The target is bacterial 1,4-dihydroxy-2-naphthoyl-CoA hydrolase.

Target sequence: MKVVLQEQKEYEFTYKLEAQIGHLNYSGHIGHDAVIAMVWEARVHLFRLLGLTELDLGDGETGIIMSDLVVTFKEEAFLFEEVTVESHVGEISGTRFRLFHRISKAGRPIALMETGFAAFNYNRRKTAPIPKTFLKALEEYKGSR

Starting minibinder sequence: MVITYKVKGKTDQALANKLAMLLVGQLSPDALGVQVIIDFNYDYDSDSDDFSFSGIEVEVEFDDDN

The two are predicted to dock like this:
């Protein structure tokens, strides 16, 4: 039984990229794995906009680990098409948050994706509270839009 | 139909992630409505009081005949 991925009312982050030859699969279409990689690229840029990294959420000791990834593929994409990755940070609770993504081309969704994360101290190899610096960066970003 | 692939054991996480992506890359791109779920497993070790990566589970569900 499939998990229902719902479009969010708002996506506060947008990242655009052009599909490249390295994204193609054996059929000449953008591979399912490439869509996931494009979202990872968008996620790196999301943290960069916040002044953070996936290894340091602003307190010098807490990064993230991915707990799960769910993606539903709706439509194919092809070489040289512009792909837009829209992202929303939600379900923030203690040590965890989720990213919600809508991946589209020419205004049409090609995939919906959710990724789950836990705040994690890599040196201690333990989950950790989401740093206030991360929450503050999100609030300031939303306020400046 | 649901197909599940598991990578278990004390495998390096970067290798496990790469194998999962290679698997996902073999899916036919014209299989629309396909859902992929990837779970990243971490085991708690009570002796060392920490978590370590223990594997990946990949589920693929096709949207054909419900």

All structures and binding effects described here are computed predictions, and none has been measured.

For binding to the target, Gly25 to Asp is predicted to be detrimental. This glycine, in the binder's helix, only grazes the target's Asp33. The aspartate hydrogen bonds to the target's His32, but it also brings a negative charge close to Asp33, and the binder's Val24 and Leu27 lose packing contacts. Repulsion and disturbed packing probably outweigh the new bonds.

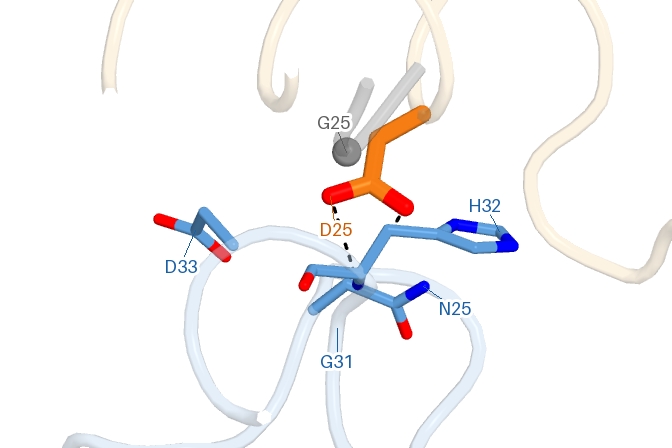
Gly25 to Asp, with the old binder laid onto the new pose: the old residue is gray, the new one orange, and the target's Asn25, Gly31, His32 and Asp33 blue. Each close-up shows one of several predicted models, with close polar atoms joined by dashes; the discussion ignores those that don't recur across predictions.

Asp39 to Arg is worth a look, because it reverses a charge yet hardly moves predicted binding. Either residue, on the binder's second strand, only brushes the target's Ser67 and Asp68, so the charge seems to have little to act on. The starting design is kept.

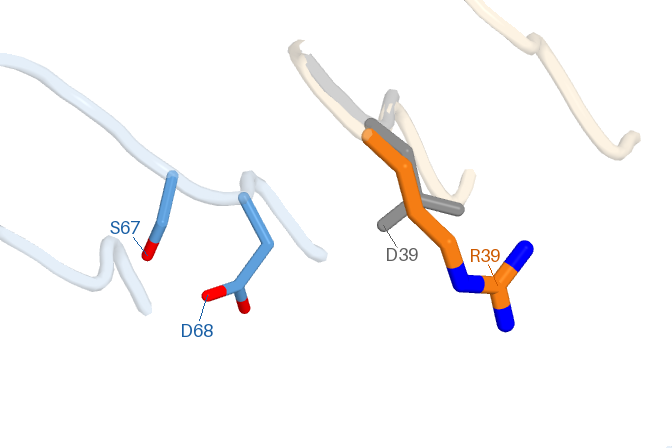
Asp39 to Arg beside the target's Ser67 and Asp68.

When Leu27 to Ser and Phe51 to Glu are applied together, binding is expected to weaken greatly. Leu27, in the helix, rests against the target's His32. Phe51, on the third strand, lies against the target's Phe120 and Lys126 and pairs backbones with its Arg125. Neither replacement keeps a steady contact, so separate parts of the interface suffer at once and the blame cannot be divided.

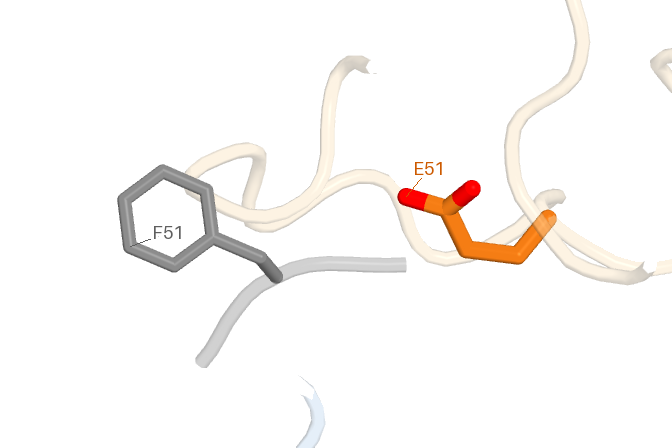
Phe51 to Glu, with the old binder laid onto the new pose and no target residue near enough to draw.

The pairing of Asp30 to Leu with Phe51 to Glu weakens predicted affinity for the target. Loop residue 30 gives up its backbone hydrogen bond to the target's Glu76. Glu51 stays engaged this time, keeping the backbone pairing with the target's Arg125 and trading aromatic packing for hydrogen bonds to its Thr127. Either substitution could be responsible, and the mutant is set aside.

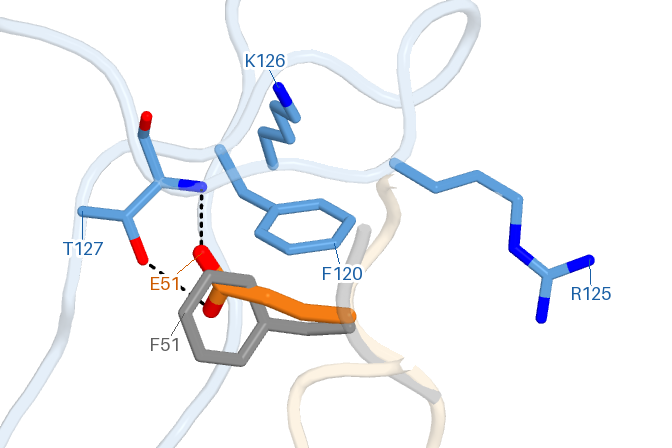
Phe51 to Glu among the target's Phe120, Arg125, Lys126 and Thr127.

If Gln13 to Asp is engineered into this binder, the target is predicted to find it a tighter partner. Gln13, in the helix, has no lasting contact. The aspartate settles against the target's Ile64 and Ile65, hydrogen bonds to the backbone of its Met66 and makes a backbone hydrogen bond to its Tyr122. The binder's Thr11, Asp12 and Ala14 also engage, meeting the target's Arg125, Tyr122 and Trp40 respectively. Seating this end of the helix appears to be worth the like charge near the target's Glu54 and some lost contacts elsewhere. This mutant becomes the best design so far, and Asp13 is carried forward.

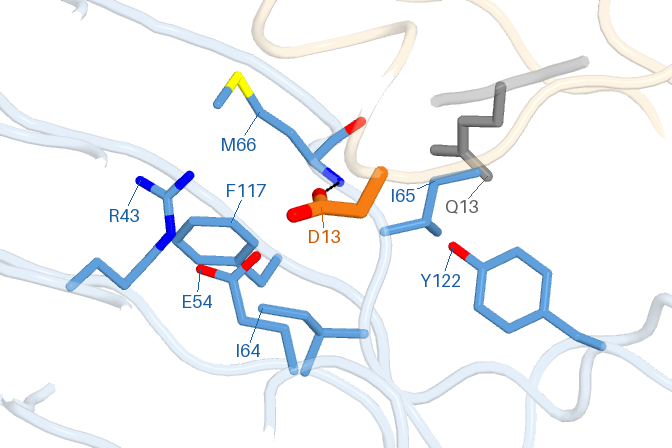
Gln13 to Asp, with the old binder laid onto the new pose, near target residues including Glu54, Ile64, Ile65, Met66 and Tyr122.

For binding to the target, Ile38 to Arg with Phe40 to Trp is predicted to be severely detrimental. The original residues pair the binder's second strand with the target's backbone at Leu69 and Ser67, and Phe40 also leans on the target's Met66. The mutant cannot be placed on the target with confidence. Added charge or bulk may disrupt the strand pairing, but there are no reliable new contacts to confirm this.

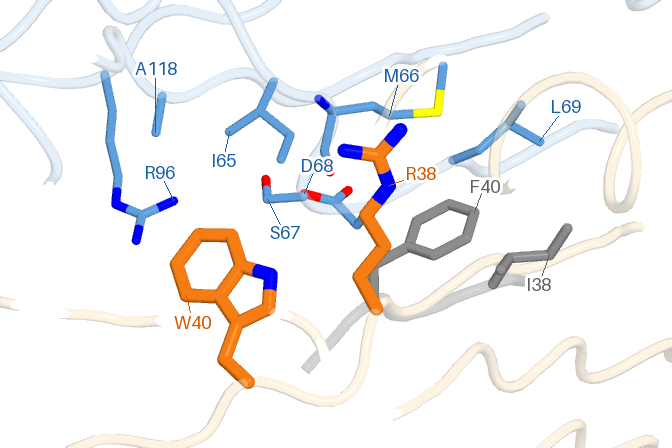
Ile38 to Arg and Phe40 to Trp, with the mutant laid onto the earlier pose, near target residues including Ile65 through Leu69.

Ala31 to Asn is worth a look, because it impairs modelled binding from a loop position that scarcely meets the target. Alanine skims the target's His32 and Phe73, and asparagine only His32. Farther away, the binder's Thr11 and Asp12 let go of the target's Arg125 and Tyr122. The local contacts do not explain the result.

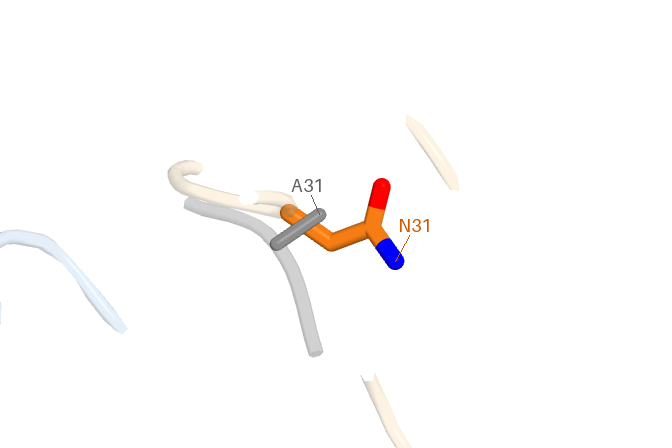
Ala31 to Asn, with no target residue near enough to draw.

When Met21 to Asp is applied, binding is expected to weaken sharply. Met21 reaches from the helix to the target's Ile36, Ala37 and Trp40, a hydrophobic patch well suited to a long, flexible, nonpolar side chain. Aspartate loses that packing and only grazes the target's Asp33. It is probably both too short and too polar for the site.

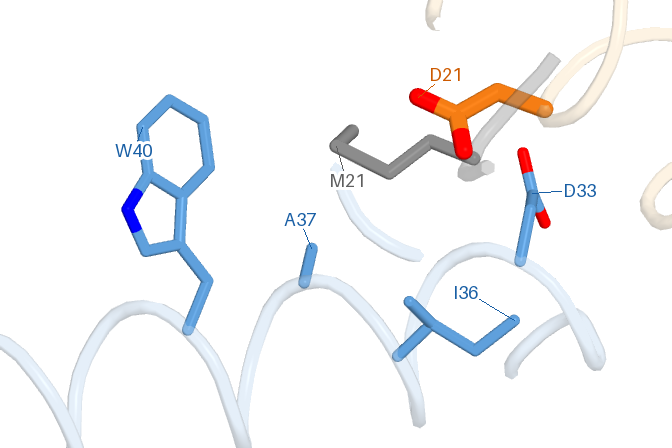
Met21 to Asp facing the target's Asp33, Ile36, Ala37 and Trp40.

As for Asp64 to Phe, it greatly weakens predicted affinity. Asp64, in the binder's terminal loop, lightly touches the target's Lys2, whereas phenylalanine finds no steady partner. Removing a negative charge near that lysine may matter, and the binder's Thr11 and Asp12 again lose contacts, but so faint a local change does not account for so large an effect.

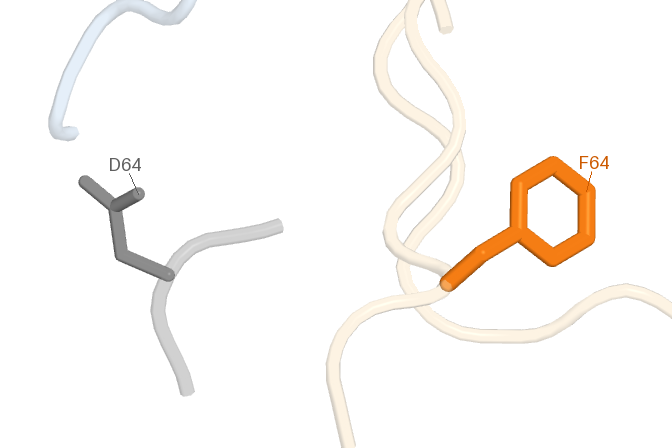
Asp64 to Phe, with the old binder laid onto the new pose and no target residue near enough to draw.

If Ala14 to Trp and Glu59 to Lys are both introduced, the binder is predicted to be a looser partner. Ala14, in the helix, fits against the target's Trp40, while the much larger tryptophan makes no stable contact. On the third strand, Glu59 rests on the target's Met1 and hydrogen bonds to its backbone, but lysine hardly reaches it. Either loss could contribute.

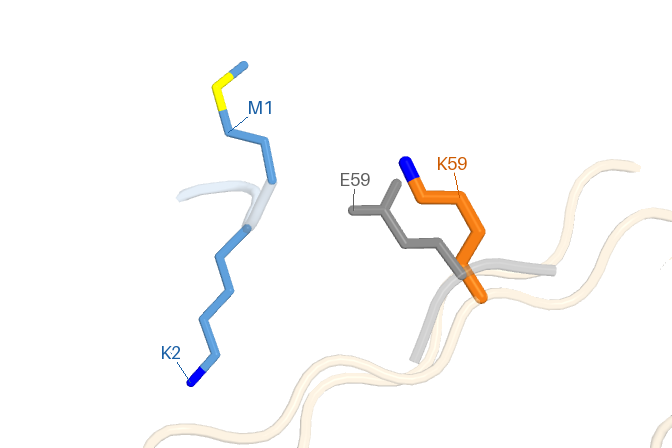
Glu59 to Lys beside the target's Met1 and Lys2.

For binding to the target, Lys18 to Asp with Met21 to Tyr is computed to be strongly detrimental. Both original helix residues lie against the target's Trp40. Asp18 falls out of contact, and Tyr21 keeps only the target's Ile36. The substitutions are not separated here, but as with aspartate at position 21, giving up packing on Trp40 looks costly.

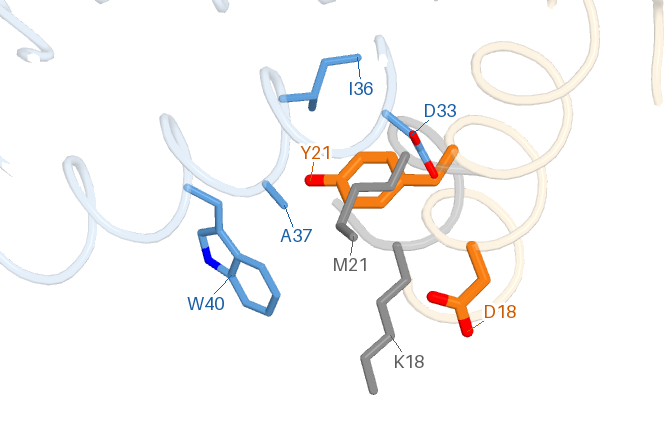
Lys18 to Asp and Met21 to Tyr opposite the target's Asp33, Ile36, Ala37 and Trp40.

Asp39 to Arg with Phe51 to Glu is worth a look, because it improves predicted binding. Arg39 still only brushes the target's Ser67 and Asp68. Phe51 had been lying against the target's Phe120, Arg125 and Thr127; Glu51 instead pairs backbones with Arg125, rests along the target's Lys126 and Thr127, and hydrogen bonds to the side chain and backbone of Thr127. The binder's Thr11 now covers the target's Ile65 and Phe120, while the binder's Asp13 leaves the target's Ile64 and Ile65.

Thr11 may be replacing the packing that phenylalanine supplied. However, the earlier Glu51 mutants lacked Asp13 and had different companions, and Arg39 alone was predicted to be neutral in the starting design, so neither substitution can take sole credit. Both are carried forward with Asp13 in the best design so far.

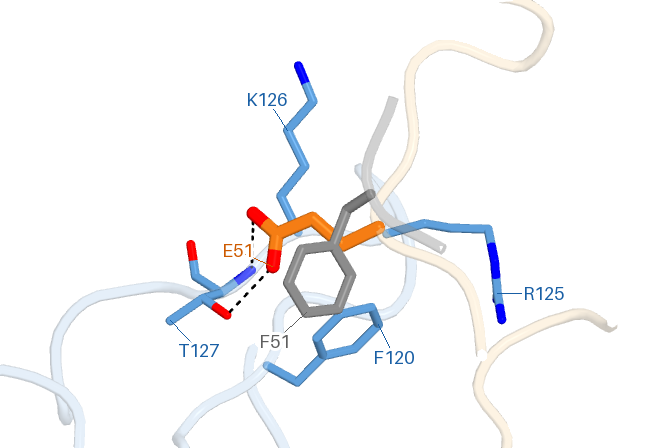
Phe51 to Glu alongside the target's Phe120, Arg125, Lys126 and Thr127.

When Lys10 to Ala and Phe40 to Ile are applied, binding is expected to weaken greatly. Lys10, in the loop before the helix, lies along the target's Arg125, and alanine loses that contact. Ile40 keeps phenylalanine's contacts with the target's Met66 and Ser67, though its smaller side chain may fill the space less well. The binder's Thr11 also leaves the target's Ile65 and Phe120. The visible losses point toward the loop, without clearing Ile40.

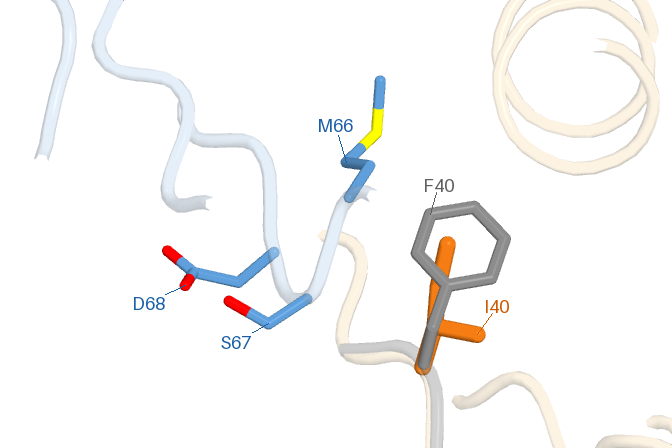
Phe40 to Ile against the target's Met66, Ser67 and Asp68.

Taken together, Ser28 to His and Asp49 to Leu sharply reduce predicted affinity. Ser28, just after the helix, touches and hydrogen bonds to the target's His32, where histidine makes only a backbone bond. On the third strand, Leu49 exchanges a salt bridge with the target's Lys126 for packing against its Ile65, Phe120, Lys126 and Thr127 and backbone pairing with its Arg125. The binder's Lys10 and Thr11 lose their packing in that same area, so leucine may be displacing useful contacts as it makes its own.

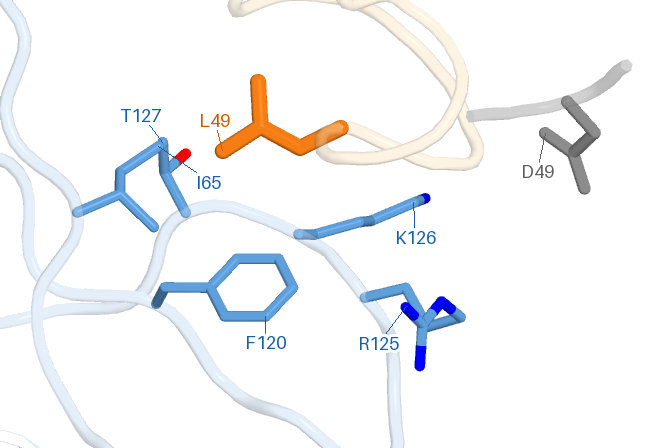
Asp49 to Leu, with the old binder laid onto the new pose, among the target's Ile65, Phe120, Arg125, Lys126 and Thr127.

If Ala16 to Lys is engineered in, the target is predicted to find the binder a far looser partner. Ala16, in the helix, just meets the target's Ile65 and Met66. Lysine presses against Met66, but the binder's Thr11 comes off the target's Ile65 and Phe120, and the binder's Asp13 loses its backbone bond to the target's Tyr122. The long side chain plausibly pushes this end of the helix out of place.

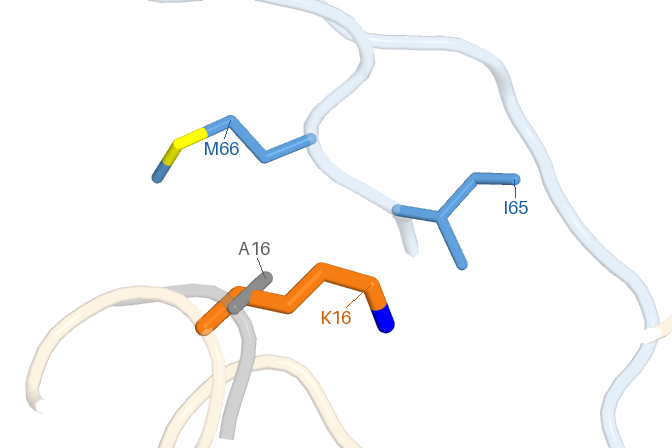
Ala16 to Lys next to the target's Ile65 and Met66.

For binding to the target, Asn17 to Tyr is predicted to be highly detrimental. From the helix, Asn17 sits against the target's Trp40 and hydrogen bonds to its Arg43. Tyrosine does neither, only skimming the target's Ile36 and Leu69, and the binder's Lys10 and Thr11 lose packing too. A compact amide seems to suit a site that cannot take the ring in the same way.

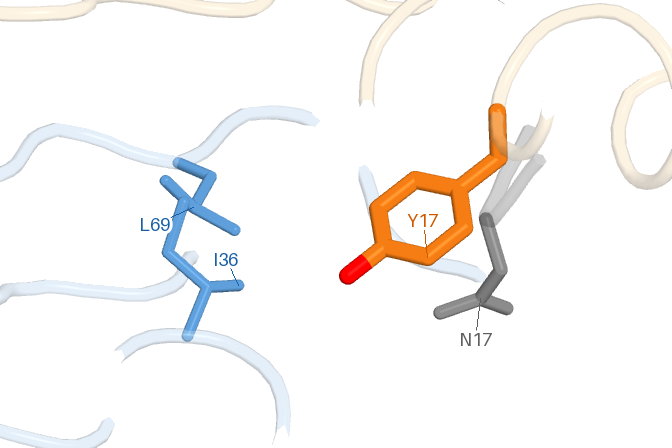
Asn17 to Tyr, with the old binder laid onto the new pose, near the target's Ile36 and Leu69.

Thr11 to Phe is worth a look, because it impairs computed binding despite being more hydrophobic. This loop position keeps its backbone hydrogen bond to the target's Arg125 but no longer nestles against the target's Ile65 and Phe120, and the binder's Lys10 leaves Arg125. The binder's Asp12 and Asp13 regain some packing, apparently too little to compensate. The ring is probably too large for the space threonine occupies.

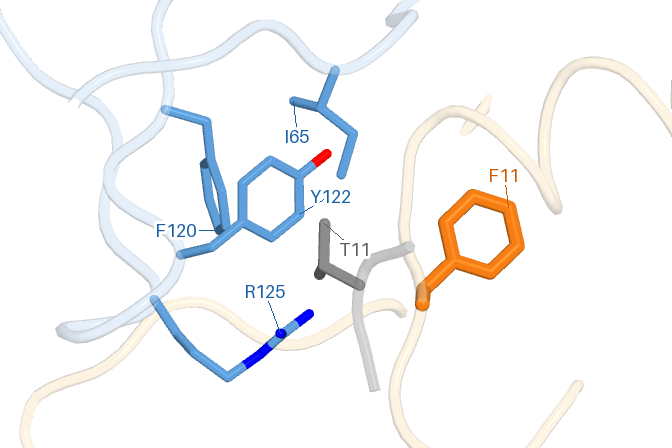
Thr11 to Phe near the target's Ile65, Phe120, Tyr122 and Arg125.

The best design overall carries Gln13 to Asp, Asp39 to Arg and Phe51 to Glu. It is predicted to bind far better than the starting design, and its interface is modelled with confidence.

Final sequence: MVITYKVKGKTDDALANKLAMLLVGQLSPDALGVQVIIRFNYDYDSDSDDESFSGIEVEVEFDDDN

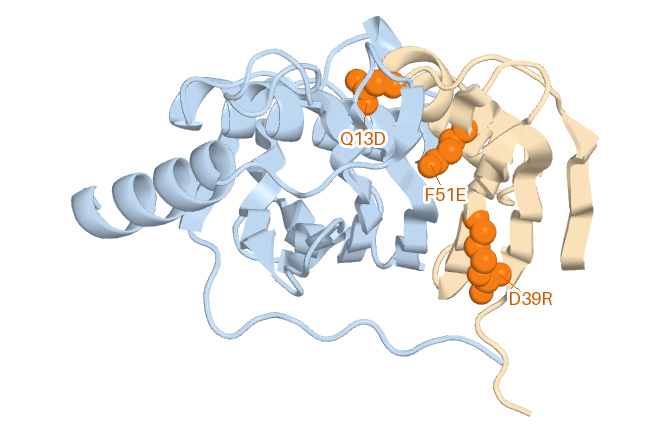
The final complex, with the target pale blue, the binder pale orange and the side chains that differ from the start as orange spheres.

The predictions favor a binder that pairs a strand with the target's Ser67 to Phe73 and lays a helix against its Ile36, Ala37 and Trp40. The binder's Gly33, Val34, Val36, Ile38 and Phe40 supply the backbone pairing. Ile38 and Phe40 seem best retained, although they were changed only in double mutants. On the binder's helix, the preferred residues are a short aspartate at 13, a small alanine at 16, a compact, hydrogen-bonding asparagine at 17 and a flexible, nonpolar methionine at 21, with Ala14 and Lys18 helping to cover the target's Trp40.

Around the target's Phe120 and Arg125 to Thr127, the favored arrangement has the binder's Lys10 and a small Thr11 providing packing, Asp49 a salt bridge and Glu51 hydrogen bonds. Glu51 is supported only in combination with Asp13 and Arg39. Elsewhere, the predictions favor keeping the binder's Ser28 by the target's His32, and its acidic tail near the target's Met1 and Lys2.

They disfavor aspartate at binder positions 21 and 25, near the target's Asp33, and the larger side chains tried at 11, 16, 17, 31 and 64. Contacts at the start of the binder's helix shift easily, even after distant substitutions, so any new contact should be weighed against what is lost there.